# Nanobody design against an ADP-ribose pyrophosphatase

The target was ADP-ribose pyrophosphatase from Aerococcaceae.

Target sequence: MKTNPAYIKFLQDPRLRSQRTIYDGKIFQVHANQIEIEPGVEVQRDLIHHLPAVAILATTAENQVILVKQYRPATAGKLLEIPAGLLDIVNGQLEEPLQAAKRELEEETNYRSEDWQTLGSFWVSPGFTDEVIHLFWAKQAYLVDSELEQDDYENVTTSLSTQEAVSSWLRQQEAVDLKTRYALEIWLKQGEDHETL

Starting nanobody, numbered sequentially along the chain: EVQLVESGGGLVQPGGSLRLSCTTSTSLFNINLMGWYRQAPGKQRELVASISRDGATDYADSMKGRFTISRDNARNTVFLEMNNLTTEDTAVYYCNAFYRLSKTEIIIYWGQGTQVTVSS

The two are predicted to dock like this:
């Protein structure tokens, strides 16, 4: 992973006294950091630097949400999720989140939208990783007819679901991907409540 | 072992400018990241700006484009240009350096600091 140390926020902590790279992978690094938590008291914290990501609540004019099903090795199975992906590094700089969201939606689903709204940025697991997810709502998403499907070799399937189907599905799950549940709850409340925050 | 010497602090009026310098006792090639931090009385030390060996920079949001970090490899020096200073910028300014001890291990050295005072 070629992340510049200037972009790693926890390296900027003035409490940091030393750092050791334990693992340097494609999408994350593992650091063993010595942090002074009180004067004269240092502790080791194992931290993961992870590239930031985008996730997209994409809804069509027919009020259906676009979901993807993909293999998630950490769960030993497939999860149903909103489309998501990592920001690219282009010319040594991180891609802008909205640009990444548009790219990821089209690449994974063949959908586009001209109406985008941010839903905020979120720390995923700040106890050990600096990963941030930028969440967007792509409204009035529409299917594009393009040559993109010629390079699809991933085990990712795209589906459309109604609010009724999603609500029923959520009630049956013991564990759901966090960003997906959050986005779907926002979408479901638009038809019931006056407030969603 | 690695020594960092800050200079360029002093008294300046609001709206003024200062240039801070941090000179290292070792080649900047051996340093992966250098940063400027500041600590006001009664406050915790906070990041101002950082610059990597290959020139990538990061700035704290509160600096709002008023500050610029840069480096001179030939003189083993990192600079902080500070413009449009306000009384809230009054602090001791420290530099640090991420010295590469090995391929996988970094030791962080700090300077002793330089006082910046913004007052009319």
């Amino acid at each position: 992973m070629k992340t510049n140390p200037a972009y790693i926020k926890f390296l900027q902590d003035p409490r940091l006294r030393s750092q050791r790279t334990i693992y340097d992978g494609k999408i994350f690094q593992v650091h063993a950091n010595q942090i002074e938590i009180e004067p004269g008291v240092e502790v080791q914290r194992d931290l993961i630097h992870h590239l930031p990501a985008v996730a997209i609540l994409a809804t069509t004019a027919e009020n259906q949400v676009i979901l993807v099903k993909q293999y998630r090795p950490a769960t030993a199975g497939k999860l149903l999720e909103i489309p998501a992906g990592l920001l690219d590094i282009v010319n040594g700089q991180l891609e802008e989140p909205l640009q990444a969201a548009k790219r990821e939606l089209e690449e994974e689903t063949n959908y586009r939208s001209e109406d985008w709204q941010t839903l905020g940025s979120f720390w995923v697991s700040p106890g050990f990783t600096d990963e941030v997810i930028h969440l967007f709502w792509a409204k009035q998403a529409y299917l594009v007819d393009s040559e993109l499907e010629q390079d699809d070799y991933e085990n990712v399937t795209t589906s459309l679901s109604t609010q009724e189907a999603v609500s029923s599905w959520l009630r049956q799950q013991e564990a759901v991907d966090l960003k997906t549940r959050y986005a779907l709850e926002i979408w479901l409340k638009q038809g019931e409540d006056h407030e969603t925050l | 072992e690695v020594q960092l010497v800050e200079s360029g602090g002093g008294l300046v009026q609001p709206g003024g400018s200062l240039r801070l310098s941090c000179t290292t006792s070792t080649s900047l090639f051996n340093i992966n990241l250098m940063g400027w931090y500041r600590q006001a009385p009664g406050k915790q030390r906070e990041l101002v700006a950082s610059i990597s060996r290959d020139g990538a920079t990061d700035y704290a949001d509160s600096m709002k484009g008023r500050f610029t970090i840069s480096r001179d490899n030939a003189r083993n020096t990192v600079f902080l240009e500070m413009n449009n200073l306000t009384t809230e910028d009054t602090a001791v300014y420290y530099c640090n350096a991420f010295y590469r001890l090995s391929k996988t291990e970094i030791i962080i050295y700090w300077g002793q600091g330089t006082q910046v005072t913004v007052s009319s």

All structures and binding changes described here were computed predictions, and none was measured.

## Round 1: E105D/I108E

E105D/I108E gave a worse predicted binder, and the starting design stayed in place. In the binder's CDR3, Glu105 had only grazed the target's Gln19. Ile108 had done much more, packing against target Leu16, Arg17 and Ser18 and making a backbone hydrogen bond with Arg17. The variant could not be placed confidently, so its contacts were unknown. Putting a carboxylate against a leucine was plausibly costly, though the pair could not be separated.

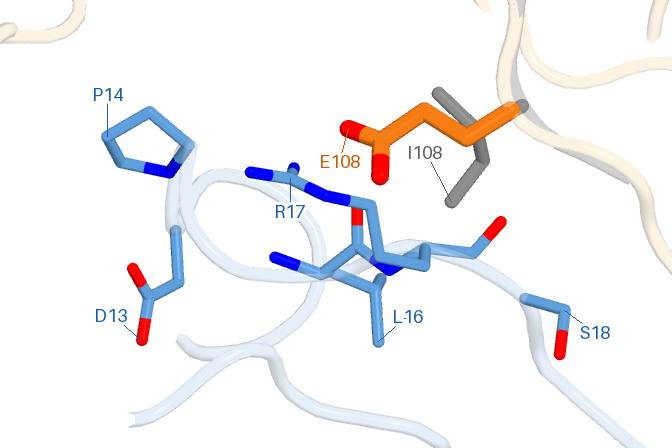
I108E overlaid on the earlier pose near target Leu16, Arg17 and Ser18, with the old side chain gray, the new one orange and target residues blue. Dashes in these pictures mark polar contacts in a single prediction; the description keeps to bonds found in a majority of the models.

## Round 2: L33K/I106L

L33K/I106L was worth a look because it was predicted to impair binding. The binder's Leu33, in CDR1, had rested on Pro5 and Ala6 of a target helix, a small nonpolar surface with little to offer a lysine's charge. Binder Ile106 had packed on target Gln19 and paired with its backbone. Leucine kept the hydrophobicity but lost the β-branching that favors an extended strand. No reliable pose emerged to test either idea.

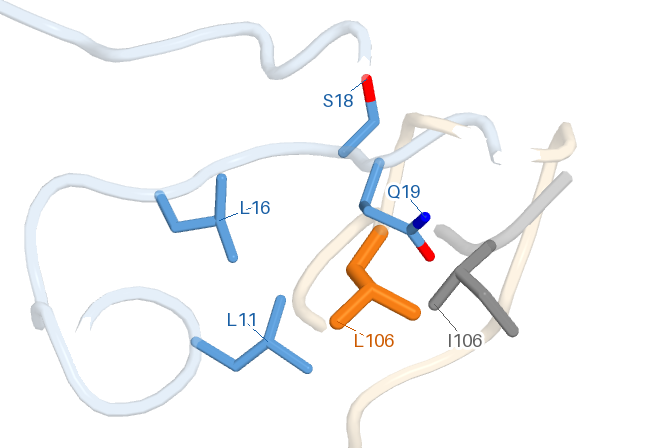
I106L overlaid on the earlier pose, with target Leu11, Leu16, Ser18 and Gln19.

## Round 3: S50K/F98S

The S50K/F98S mutant was expected to bind less avidly than the best design so far. Ser50, in the binder's CDR2, had hydrogen-bonded to target Gln12, while Phe98, in CDR3, had lain against target Leu11 and Leu16. The new complex was too uncertain to read. Serine could hardly cover those leucines as a phenyl ring had, which may have explained the loss regardless of what the lysine did.

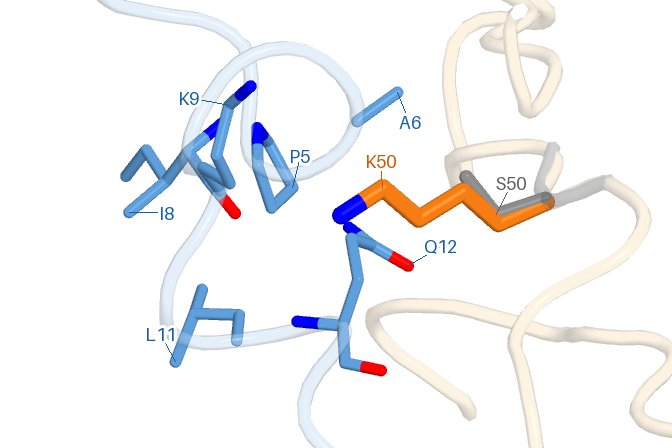
S50K overlaid on the earlier pose, with target Ala6, Ile8, Lys9 and Gln12 among the residues drawn.

## Round 4: F98L/I108T

The F98L/I108T variant was dropped, with weaker predicted binding. Both binder positions had touched the target's Leu16, and both substitutions reduced the nonpolar surface on offer. Leucine was smaller than the ring, and threonine kept isoleucine's branching but was shorter and carried a hydroxyl. With no dependable pose, a thinning of this shared hydrophobic patch remained an inference.

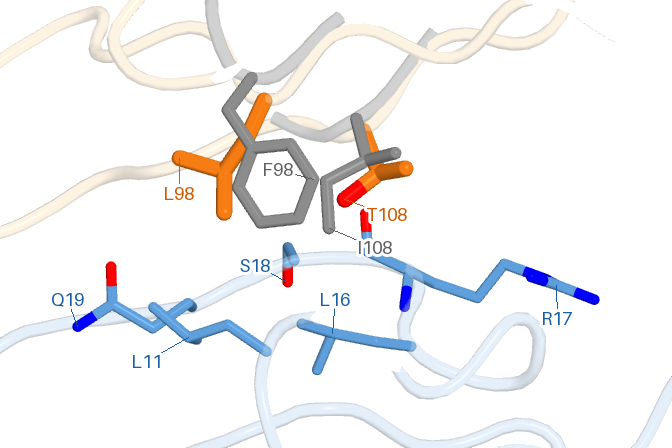
F98L and I108T overlaid on the earlier pose, with target Leu11, Leu16, Arg17 and Ser18.

## Round 5: T57N/F98H

T57N/F98H also made a poorer binder in the prediction. Thr57, in the binder's CDR2, had only brushed target Ala6 and Tyr7, so Phe98 was the likelier source of trouble. Histidine preserved a flat ring, but its polar nitrogens would be poorly satisfied against target Leu11 and Leu16. The model did not settle on a binding geometry.

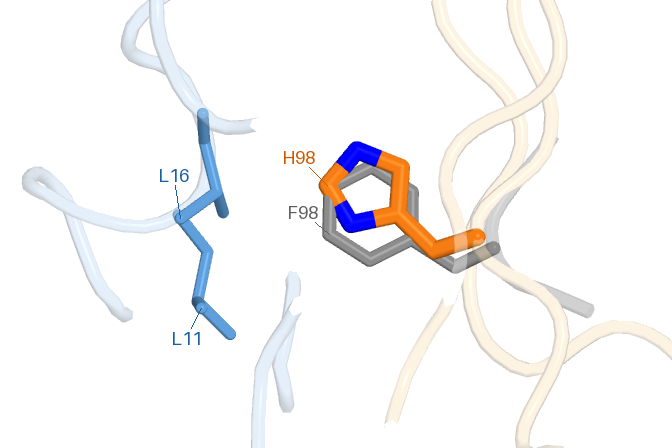
F98H overlaid on the earlier pose beside target Leu11 and Leu16.

## Round 6: S50H/I108Q

S50H/I108Q merited a look because it weakened modelled binding. It replaced the binder serine that had bonded to target Gln12 with a rigid ring, and the isoleucine on target Leu16 with a polar amide. The complex was again unresolved. Glutamine's result echoed those of glutamate and threonine at 108, hinting at a preference for nonpolar packing, but the histidine could also have contributed.

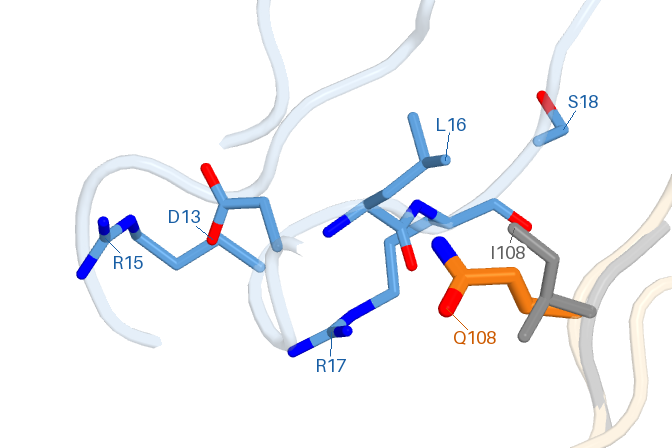
I108Q overlaid on the earlier pose, with target Arg15, Leu16, Arg17 and Ser18.

## Round 7: I106L/I107K

The I106L/I107K mutant was predicted to hold the target less tightly than the best design so far. Binder Ile107 had made only glancing contact with target Arg17 and Ser18, but it sat between the backbone-paired residues 106 and 108. Removing adjacent β-branched residues may have loosened that stretch of CDR3, and a lysine near the target's Arg17 may have added repulsion. No trustworthy pose was available to check this.

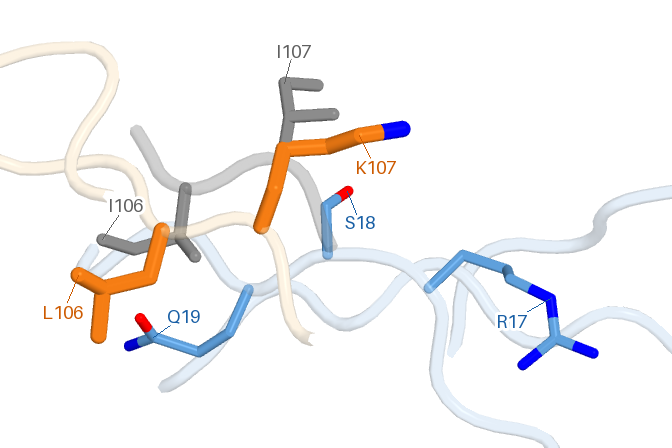
I106L and I107K with target Arg17, Ser18 and Gln19.

## Round 8: L33V/I108T

The L33V/I108T variant was set aside, as its computed binding was worse. Valine kept binder position 33 nonpolar but shortened its reach toward target Pro5 and Ala6, while threonine again offered less to target Leu16. The variant had no well-defined placement. Because I108T had already appeared in a losing pair, this said little about valine itself.

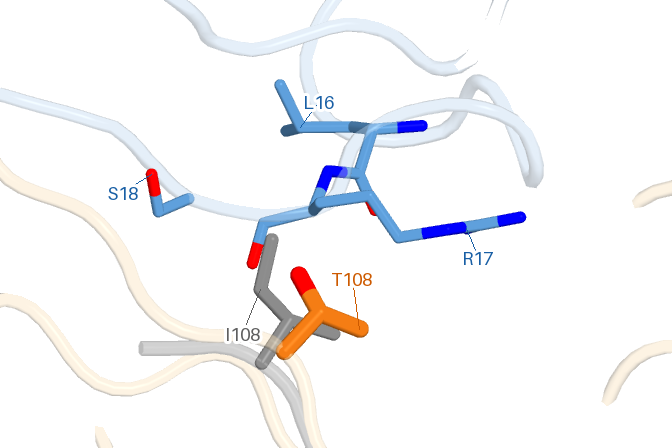
I108T overlaid on the earlier pose next to target Leu16, Arg17 and Ser18.

## Round 9: D54E/F98I

D54E/F98I produced a weaker predicted binder. Asp54, in the binder's CDR2, had been at the fringe of target Asn4, and glutamate lengthened it without changing its charge. Isoleucine kept position 98 hydrophobic, yet no convincing complex formed in the model. Together with the leucine result, this suggested that target Leu11 and Leu16 suited the breadth of a phenyl ring, although Phe98 was never changed alone.

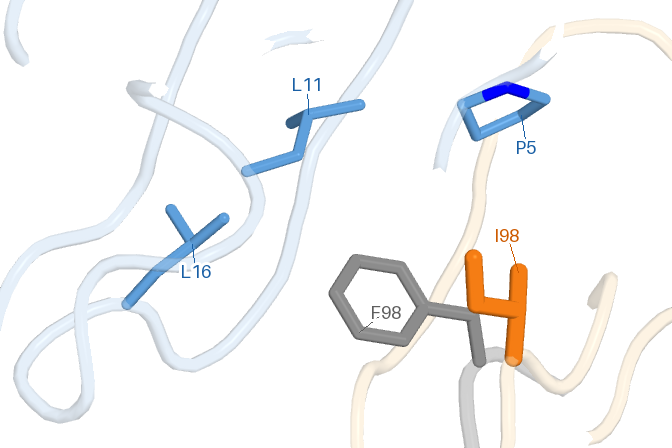
F98I with target Pro5, Leu11 and Leu16.

## Round 10: D58E/T104W

D58E/T104W was of interest because it reduced predicted binding. The binder's Asp58, in CDR2, had lightly touched target Ala6 and Gln12. Thr104, in CDR3, had made a backbone hydrogen bond with target Thr21, at the end of the paired strands. Tryptophan could in principle make the same bond, but its bulk may have been hard to fit there. The pose was too doubtful to show whether it was.

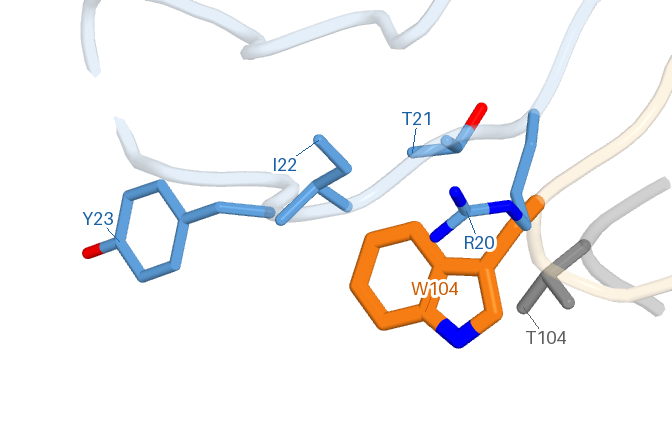
T104W overlaid on the earlier pose, with target Arg20, Thr21, Ile22 and Tyr23.

## Round 11: T57M/I106K

The T57M/I106K mutant was expected to bind more weakly than the best design so far, still the starting nanobody. Methionine enlarged a peripheral binder residue near target Ala6 and Tyr7. Lysine replaced the compact isoleucine on target Gln19 with a flexible, charged chain. The model could not dock the variant with confidence, but as with leucine at 106, lost packing or strand preference was a reasonable guess.

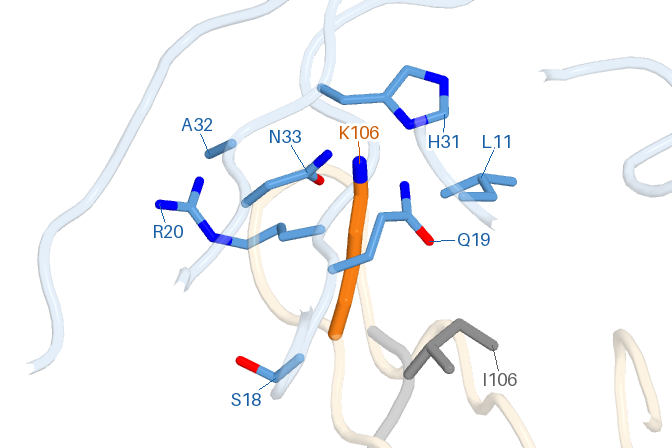
I106K overlaid on the earlier pose, with target Leu11, Ser18, Gln19 and Arg20 among the residues drawn.

## Round 12: R100M/T104N

The R100M/T104N variant was a keeper, with better predicted binding, and became the best design so far. The binder's Asn104 retained the backbone hydrogen bond to target Thr21 and now packed against that residue too, so a modest polar side chain seemed to suit the strand's end. Neither arginine nor methionine at CDR3 position 100 made a steady contact, though removing the charge could have helped indirectly.

Elsewhere, binder Gln44 lost its hydrogen bond to target Arg15, and binder Ser50 lost its bond to target Gln12. The contacts therefore explained the gain only in part, and neither substitution could be credited alone.

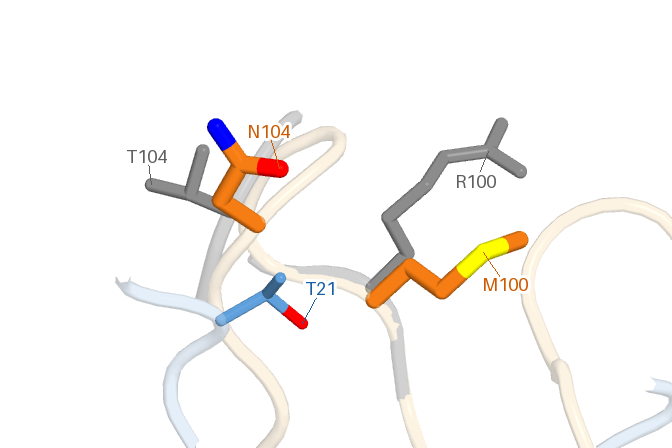
R100M and T104N, shown with target Thr21.

## Round 13: D58P/I108Y

D58P/I108Y, made on the R100M/T104N background, gave a worse predicted binder and was not kept. Binder Pro58 packed on target Ala6, which the aspartate had only skimmed. Tyr108 preserved the isoleucine's packing on target Leu16 and Arg17 and the backbone bond with Arg17, and it added contact with Ser18 and a hydrogen bond to the Leu11 backbone. Binder Leu33 also reached target Gln12, and Ser50 regained its bond to that residue.

Against these gains, binder Phe98 lost its packing on target Leu16, and Asn104 its packing on Thr21. The larger tyrosine may have crowded the phenylalanine off Leu16. Whatever the cause, the added contacts did not make a better design.

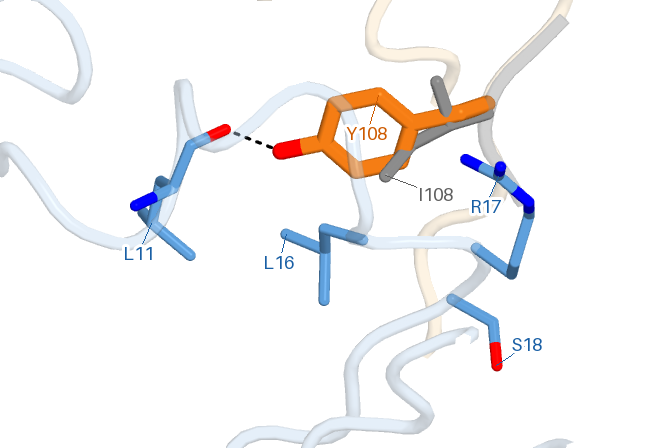
I108Y with target Leu11, Leu16, Arg17 and Ser18.

## Round 14: L33S/A56L

L33S/A56L deserved attention because it sharply impaired predicted binding. Serine removed most of the binder side chain that had covered target Pro5 and Ala6. Leucine added bulk in CDR2, where Ala56 had sat loosely beside target Asn4, Ala6 and Tyr7. No credible pose remained. A gap at one position and crowding at the other, both against the start of the same helix, could have accounted for the large loss.

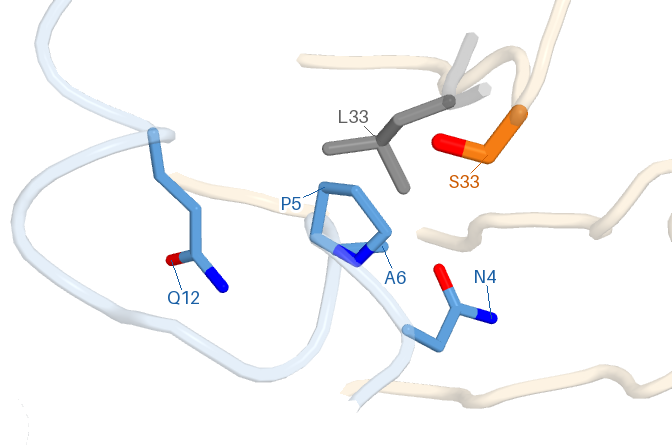
L33S with target Asn4, Pro5, Ala6 and Gln12.

## Round 15: S50R/T57A

The S50R/T57A mutant was predicted to bind far more avidly than the best design so far, and it took over that place. Binder Ser50 had by then been only marginally in contact with target Ala6 and Gln12. Arg50 packed on both and hydrogen-bonded to the backbone of target Ala6 and Ile8. Ala57 merely brushed target Tyr7, as the threonine had, and binder Glu105 gained packing on target Arg20.

The contacts pointed to the arginine, whose long chain and guanidinium group are well suited to reaching backbone carbonyls, but it was not tested without T57A. Lysine and histidine at 50 had been paired with substitutions at Phe98 or Ile108, so their losses had not shown that this position needed to be small.

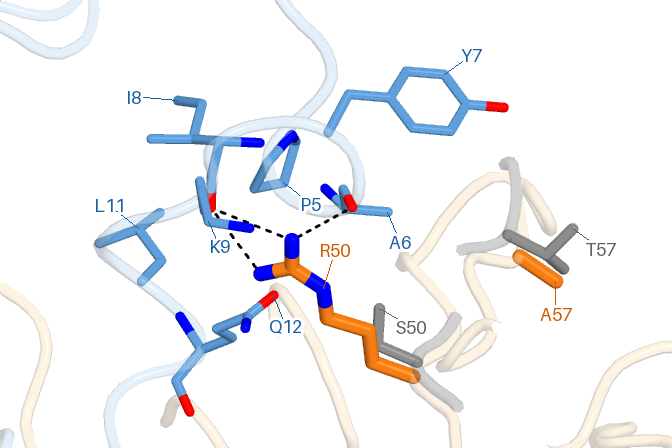
S50R and T57A, with target Ala6, Tyr7, Ile8 and Gln12 among the residues drawn.

## The resulting design

The best design overall carried S50R/T57A/R100M/T104N. Its predicted binding was far better than that of the starting nanobody, and its modelled interface was moderately confident.

Final sequence: EVQLVESGGGLVQPGGSLRLSCTTSTSLFNINLMGWYRQAPGKQRELVARISRDGAADYADSMKGRFTISRDNARNTVFLEMNNLTTEDTAVYYCNAFYMLSKNEIIIYWGQGTQVTVSS

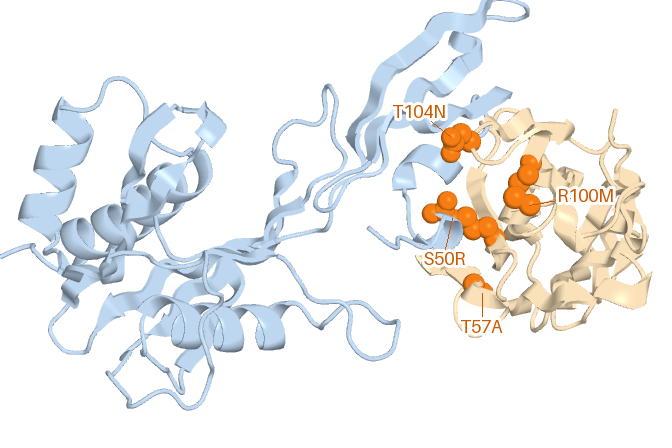
The whole final complex, with the target pale blue, the binder pale orange and the side chains that differ from the start as orange spheres.

## What this target wants from a binder

The predictions favored a binder that gripped both the target's N-terminal helix and the strand following it. At the helix, they favored Leu33 on target Pro5 and Ala6, and arginine at 50 to reach the Ala6 and Ile8 backbone. Binder Ser52 and Asp54 hydrogen-bonded to target Asn4, with a small Ala56 against Tyr7. The framework residues Tyr37, Arg45, Leu47 and Trp110, never varied, enclosed target Gln12 and Pro14.

At the strand, the predictions favored backbone pairing of binder 104, 106 and 108 with target Thr21, Gln19 and Arg17, using asparagine at 104 and isoleucine at the other two. Phe98 and Ile108 together gave target Leu16 a nonpolar cover, with the ring extending to Leu11.

The changes to avoid appeared to be polar or smaller residues at binder 33, 98 and 108, loss of β-branching at 106, and large side chains at 56, 104 or 108. Every substitution came in a pair, so these preferences remained inferences about individual positions.